Mutating a minibinder against a bacterial four-helix bundle protein

The binder covered a largely hydrophobic patch on a bacterial four-helix bundle protein, where the target's N-terminal segment, two central helices with their connecting loop, and the lysine-rich C-terminal helix come together. All structures and binding effects described here were predicted by computer, and none was measured in a lab.

Target sequence: MKTANVVKDKSLAFGVRIVRMVRHLLKDSTYAEHPIFAQILKSGTSIGANIREAEHAESIDDFKHKLKIALKEANETLYWLEILFRSNYVSEKEYESMICDCTEINKILVSIINTLNKKSK

Starting binder, 64 residues: LTMKQLFDAVFELGVKKVAVEDAGEENISEEALERVRRMREEVDRMIDEIEEQEEEAEEEEEEQ

The predicted pose of the binder on its target:
Amino acid sequence: MKTANVVKDKSLAFGVRIVRMVRHLLKDSTYAEHPIFAQILKSGTSIGANIREAEHAESIDDFKHKLKIALKEANETLYWLEILFRSNYVSEKEYESMICDCTEINKILVSIINTLNKKSK
Amino acid sequence: LTMKQLFDAVFELGVKKVAVEDAGEENISEEALERVRRMREEVDRMIDEIEEQEEEAEEEEEEQ
């Protein structure tokens, strides 16, 4: 019981990293910045939440659907991370580290969905 | 065979495929590629079995 849960563990760890990053950003933020931070907080933590929901799927189609939602959240999170970096809210080092983690999860989700489609695109 | 067993196998295959892709050409062994191929074949068999079980369950409901 271990390697089968790697994506679940990685997405949880990433969600925790998102929470810590947003907490730091809010410390010195103005009210006008709150909507951006709220967006990445929601999308970044939803990746793992949807992966956890997928494990309880009652059909292959249900499983694939929930993983597609997780993938959508991962893509949205990549976008918000780039916004934060280009707006100088996060350092290049933190940005690259967070992108690396999120991209790895994204690639795994894509690979799984392609496998479940039974046909390469 | 359960949905959980299938999902665990699919997650493991996905992780392994990405790890192989990320290793680069120089670090990809024939053994690693063969392992991924076998894992994919096993997942395909599991999918077929689960779909067969779902069809049997639907038939039983209609007969009830």

At the start, the binder's first helix laid Phe7, Val10, Phe11, Val15 and Val18 across this patch, while its second helix reached the target's Ile60 and Thr115. Mutations below are always in the binder, and each design was made from, and compared with, the best design so far.

Design 1 made D8E, at an aspartate with no steady target contact. The change was predicted to be neutral and was not kept. Glu8 reached the target's Ala4, but that peripheral contact apparently added little.

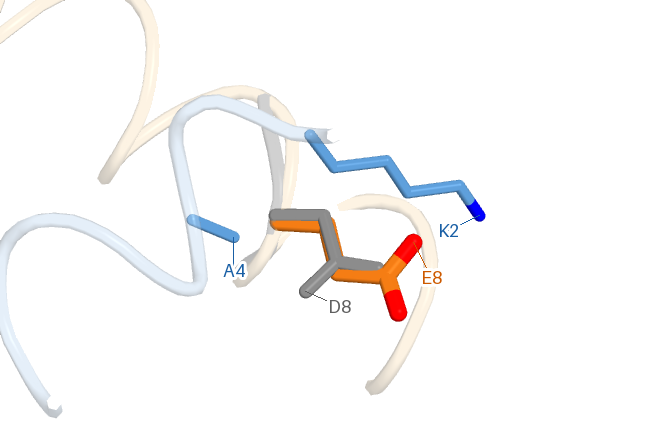
D8E near the target's Lys2 and Ala4, with the old side chain gray, the new one orange and target residues blue. Throughout, dashed lines are the polar contacts of just the one model drawn; the text goes by what most predictions agree on, which may be fewer bonds.

Design 2 combined F11W+K17A+V18W. Phe11 had nestled among the target's Val7, Ile51, Phe63, Leu67 and Ile112, Lys17 had grazed Ser111 and Thr115, and Val18 had rested on Lys107 and Ile108. Predicted binding was much weaker. Both tryptophans kept the old partners, and Trp18 added the target's Glu104, but binder Asp22 lost its salt bridge to Lys107. The bulky rings may have shifted the helix.

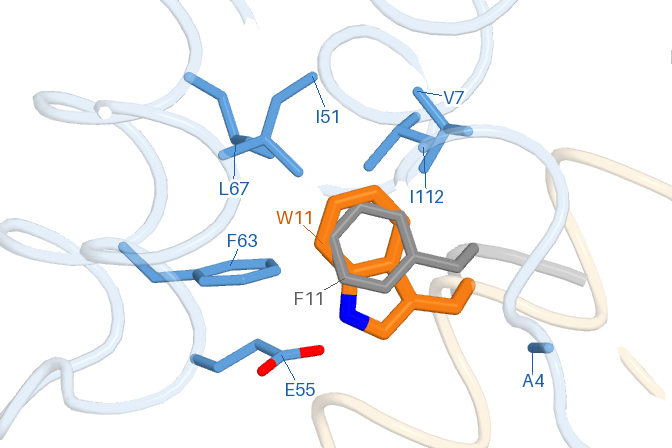
F11W among target residues including Val7, Ile51, Phe63, Leu67 and Ile112.

Design 3 carried M3L+D22P+I50M. Met3 had touched the target's Ser59 and Ile60, Asp22 had paired with Lys107, and Ile50 had leaned on Ile60. By the model it was far less likely to bind, and no reliable complex emerged. Proline is a plausible culprit, since it removes the charge and disrupts helices, but it was not tested alone.

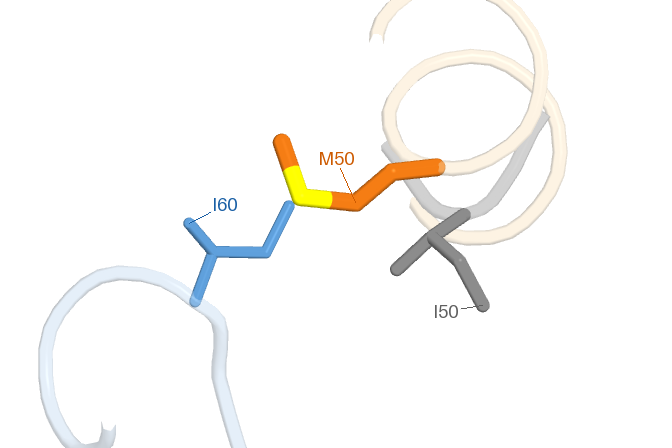
I50M beside the target's Ile60, overlaid on the earlier design's pose.

Design 4 made only K17T, replacing the lysine that skimmed the target's Ser111 and Thr115. It was predicted to bind better and became the best design so far. Thr17 itself only brushed Ser111. Elsewhere, binder Arg40 now hydrogen-bonded to Thr115, and binder Glu54 met Ser59 and hydrogen-bonded to the backbone of Ile60. Removing a long, positive side chain near the lysine-rich target helix may have let the binder settle.

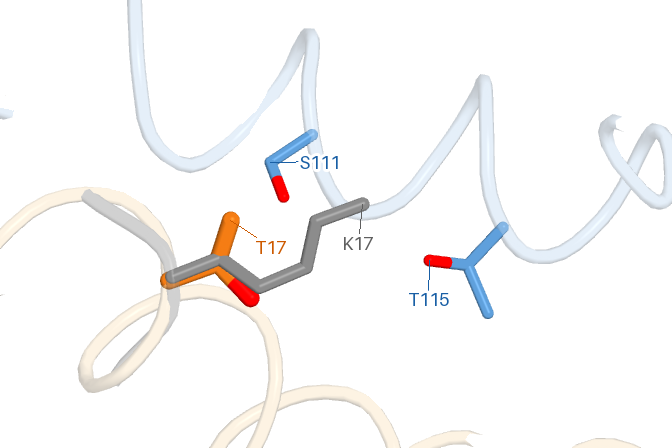
K17T beside the target's Ser111 and Thr115.

Design 5 introduced K4G+V18F+V43S. Lys4 had no regular partner, Val18 lay against the target's Lys107 and Ile108, and Val43 just reached Thr115. The set was predicted to be strongly deleterious, leaving no dependable pose. Glycine and serine could have weakened the binder's helices, or position 18 may lack room for a ring.

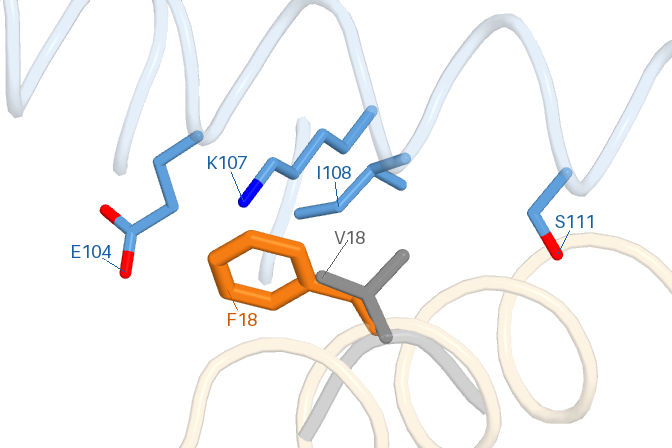
V18F near the target's Glu104, Lys107, Ile108 and Ser111.

Design 6 tried T17I, where threonine lightly touched the target's Ser111. Predicted binding was essentially unchanged, so threonine stayed. Ile17 grazed Ser111 and Thr115, while binder Val10 gained Leu116 and Arg40 lost its hydrogen bond. Neither the threonine hydroxyl nor that bond seemed essential.

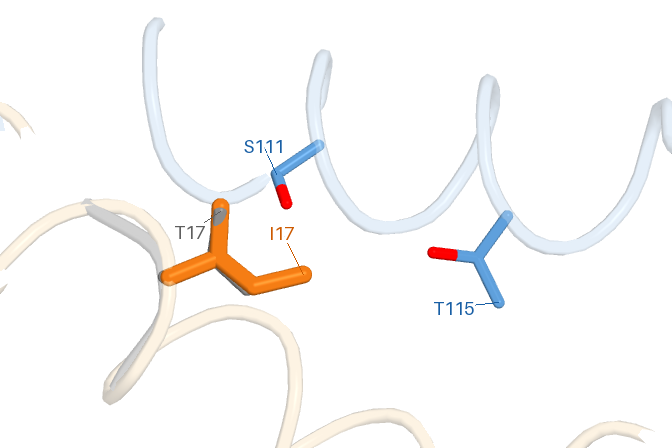
T17I beside the target's Ser111 and Thr115.

Design 7 made D44S+I47L+E54A in the second helix. Asp44 had brushed the target's Lys118, Ile47 had covered Thr115, Leu116 and Lys118, and Glu54 had held Ser59 and the Ile60 backbone. This design was predicted to bind worse. Leu47 retained only Lys118, and Ser44 and Ala54 made no lasting contact, which probably loosened this helix.

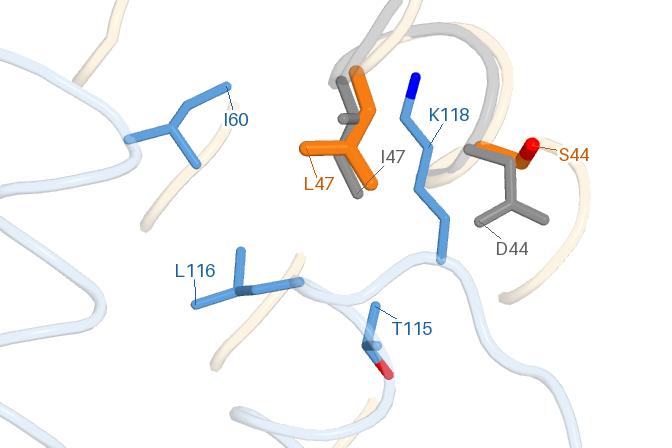
I47L and D44S with the target's Ile60, Thr115, Leu116 and Lys118.

Design 8 combined R40M+D44S+E54D. Arg40 had hydrogen-bonded to the target's Thr115, Asp44 had grazed Lys118, and Glu54 had bonded to the Ile60 backbone. Predicted binding came out far weaker. Met40 and Asp54 had no steady partners, and Ser44 only skimmed Lys119. Aspartate keeps glutamate's charge but may be too short here, though the other mutations could matter as much.

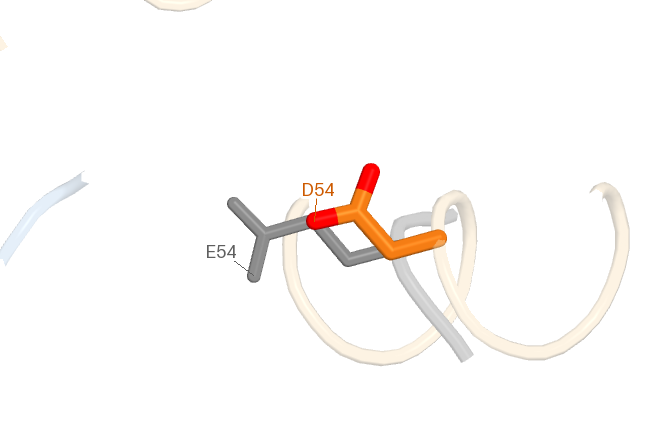
E54D, with the old binder overlaid on the new pose and no target residue near enough to draw.

Design 9 made F11H alone, at the ring lodged among the target's Val7, Ile51, Phe63, Leu67 and Ile112. The model rated it less likely to bind. His11 hydrogen-bonded to the backbone of Thr3, Ala4 and Val7 and lost Ile51, Phe63 and Leu67. The polar ring apparently favored the target's N-terminal segment, and the new bonds did not make up for the lost packing.

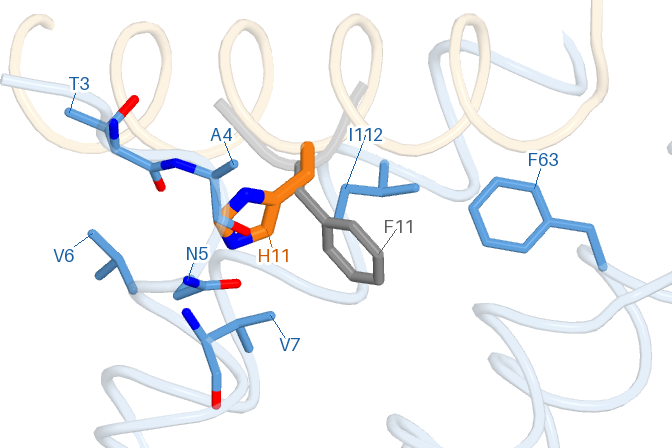
F11H with the target's Thr3 to Val7, Phe63 and Ile112.

Design 10 carried F7I+L13N+D48N. Phe7 had lain on the target's Glu55, Ala57 and Phe63, Leu13 had just touched Thr115, and Asp48 had formed a salt bridge with Lys118. It was predicted to bind much worse and could not be placed reliably. Asparagine is a poor helix former, and at position 48 it also removes a complementary charge, so either effect may have contributed.

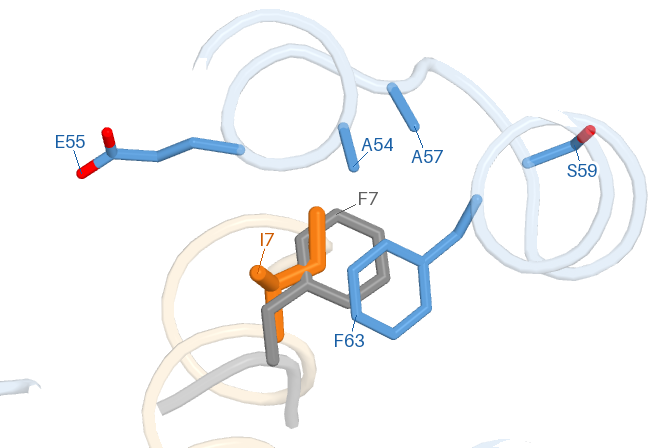
F7I near the target's Ala54, Glu55, Ala57, Ser59 and Phe63.

Design 11 introduced V10I+T17Q+E51Y. Val10 had contacted the target's Ile112, Thr17 had brushed Ser111, and Glu51 had rested on Ile60. Predicted binding was stronger, and all three were carried forward in the new best design so far. Ile10 added Phe63, Thr115 and Leu116, Gln17 hydrogen-bonded to Ser111, and Tyr51 kept Ile60 while bonding to Asp61. Binder Arg40 moved its hydrogen bond to the Lys119 backbone. Fuller hydrophobic packing with polar bonds around it is a reasonable explanation, though no single mutation can take the credit.

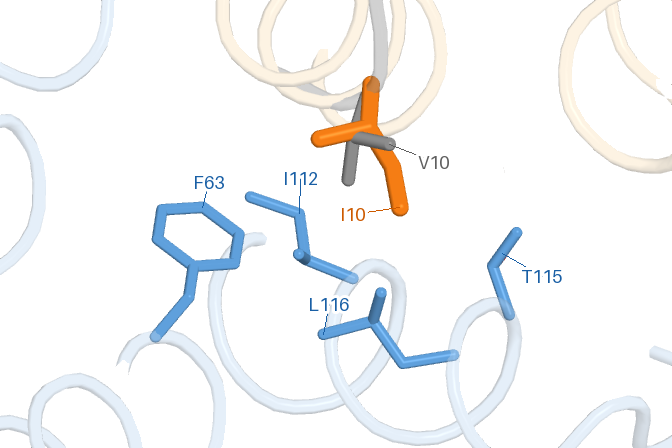
V10I among the target's Phe63, Ile112, Thr115 and Leu116.

Design 12 made E12G, at a glutamate with no persistent target contact. This was predicted to be highly deleterious, and no trustworthy pose was found. Lost contacts do not explain it. A flexible glycine may have destabilized the middle of the main binding helix.

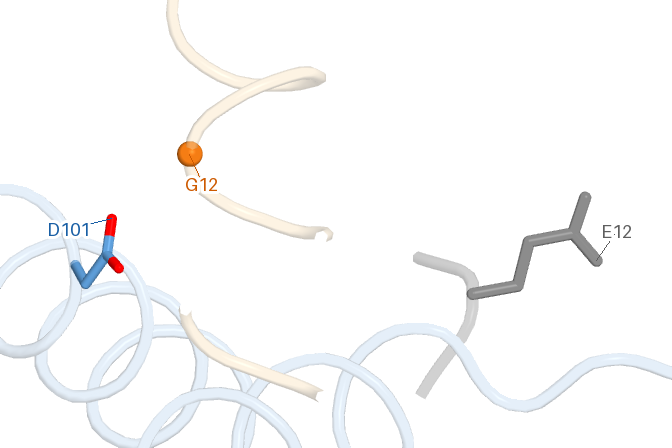
E12G near the target's Asp101, overlaid on the earlier design's pose.

Design 13 combined E12G+D44L+I50L. Glu12 had no steady partner, Asp44 lay against the target's Lys118, and Ile50 against Ile60. Predicted binding was again far weaker, with no settled complex. Since E12G alone had done the same, this said little about either leucine.

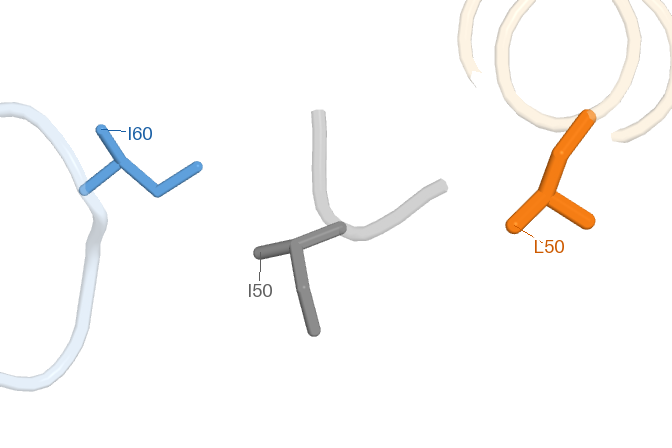
I50L beside the target's Ile60, overlaid on the earlier design's pose.

Design 14 tried I10F+I50M+Y51A. Ile10 had sat among the target's Phe63, Ile112, Thr115 and Leu116, Ile50 and Tyr51 had both touched Ile60, and Tyr51 had bonded to Asp61. By the model, binding became much less likely. Phe10 kept the same neighbors, but Met50 and Ala51 lost hold of the target. Weaker coverage of Ile60 may be responsible, though crowding by the new ring is also possible.

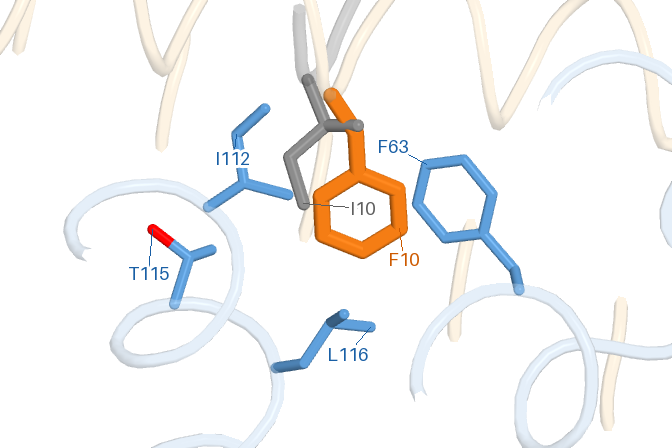
I10F among the target's Phe63, Ile112, Thr115 and Leu116.

Design 15 made M3F+D22K+R40D. Met3 had touched the target's Ser59 and Ile60, Asp22 had paired with Lys107, and Arg40 had engaged Thr115 and the Lys119 backbone. It was predicted to bind far worse. Phe3 spread onto Ala57, Glu58 and Phe63, and Asp40 paired with Lys118, but binder Asp48 lost its own bridge to that lysine. Lys22 found no partner, plausibly repelled by Lys107.

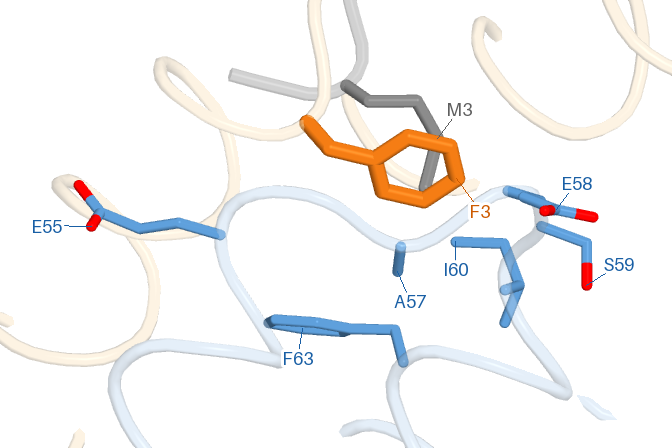
M3F with the target's Glu55, Ala57 to Ile60 and Phe63.

Design 16 carried F7Y+D22E+E54M. Phe7 had rested on the target's Glu55, Ala57 and Phe63, Asp22 had bridged to Lys107, and Glu54 had held Ser59 and Ile60. Predicted binding was weaker. Tyr7 added hydrogen bonds to the Ala57 and Ser59 backbone, and Glu22 kept the bridge. However, Met54 made no steady contact and binder Ile10 slipped off Thr115 and Leu116, losses that may have outweighed the gains.

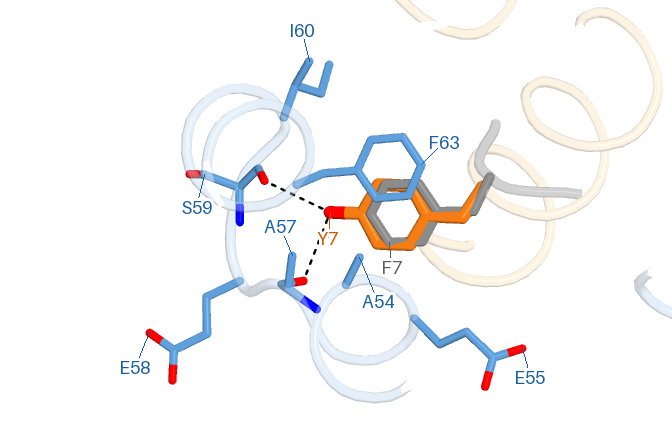
F7Y with target residues including Glu55, Ala57, Ser59 and Phe63.

Design 17 introduced D48Y+I50G+Y51K. Asp48 had paired with the target's Lys118, Ile50 and Tyr51 had covered Ile60, and Tyr51 had bonded to Asp61. The combination was predicted to be severely deleterious and gave no convincing pose. Removing an acid and hydrophobic packing while putting glycine in a helix offered several possible causes.

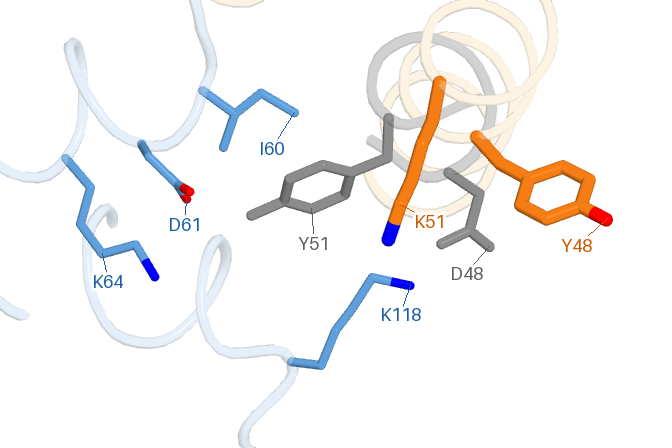
Y51K and D48Y with the target's Ile60, Asp61, Lys64 and Lys118, overlaid on the earlier design's pose.

Design 18 combined F7I+F11N+V15A. Phe7 had contacted the target's Glu55, Ala57 and Phe63, Phe11 had filled the hollow around Ile51, Phe63 and Leu67, and Val15 had touched Val6 and Ile108. It was predicted to bind about as well, and was not adopted. Ile7 kept Glu55 and Phe63, Ala15 kept Val6, and Asn11 only grazed its neighbors. The contacts do not explain this tolerance, given the cost of F11H. The mutations from design 11 may have compensated, but that was not tested.

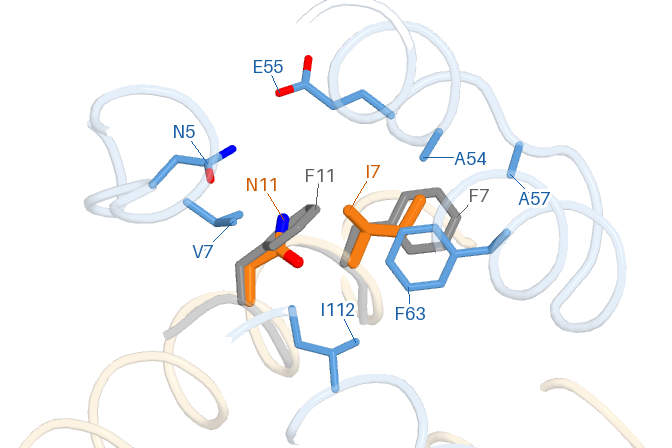
F11N and F7I with target residues including Val7, Glu55, Phe63 and Ile112.

The best design overall was design 11, which differed from the start by V10I+K17Q+E51Y. It was predicted to bind far better than the starting binder, with a confidently modelled interface.

Final sequence: LTMKQLFDAIFELGVKQVAVEDAGEENISEEALERVRRMREEVDRMIDEIYEQEEEAEEEEEEQ

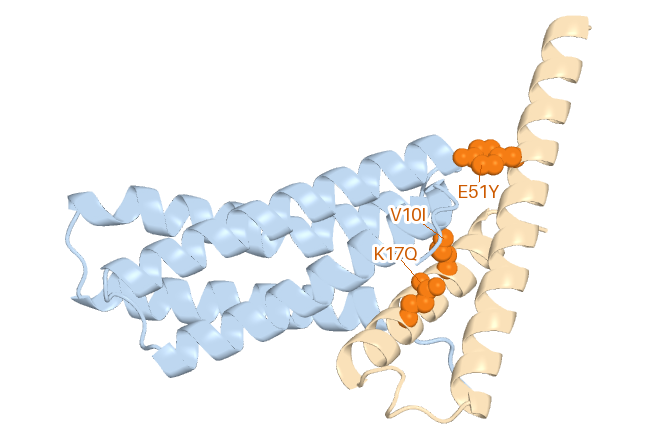
The final complex, with the target pale blue, the binder pale orange and side chains that differ from the start as orange spheres.

On this target, the predictions favor a hydrophobic center, with binder Phe7, Ile10 and Phe11 against the target's Phe63, Ile112 and their neighbors, flanked by Val15 and Val18 on Ile108. Phenylalanine beat histidine at position 11, although design 18 showed that the rings at 7 and 11 were not always required. The target's Ile60 was best covered by Met3, Leu6, Ile50 and Tyr51, and Ile47 suited Thr115 and Leu116.

Around the rim, the predictions favor acids at binder positions 22 and 48 facing the target's Lys107 and Lys118, an uncharged residue such as glutamine at 17 by Ser111, arginine at 40 near Thr115, and a glutamate at 54 reaching the Ile60 backbone. Much of this rests on combined mutations, so individual preferences remain tentative. The predictions argue against glycine or proline in the helices, even away from the interface, against large rings at 18, and against a positive charge facing Lys107.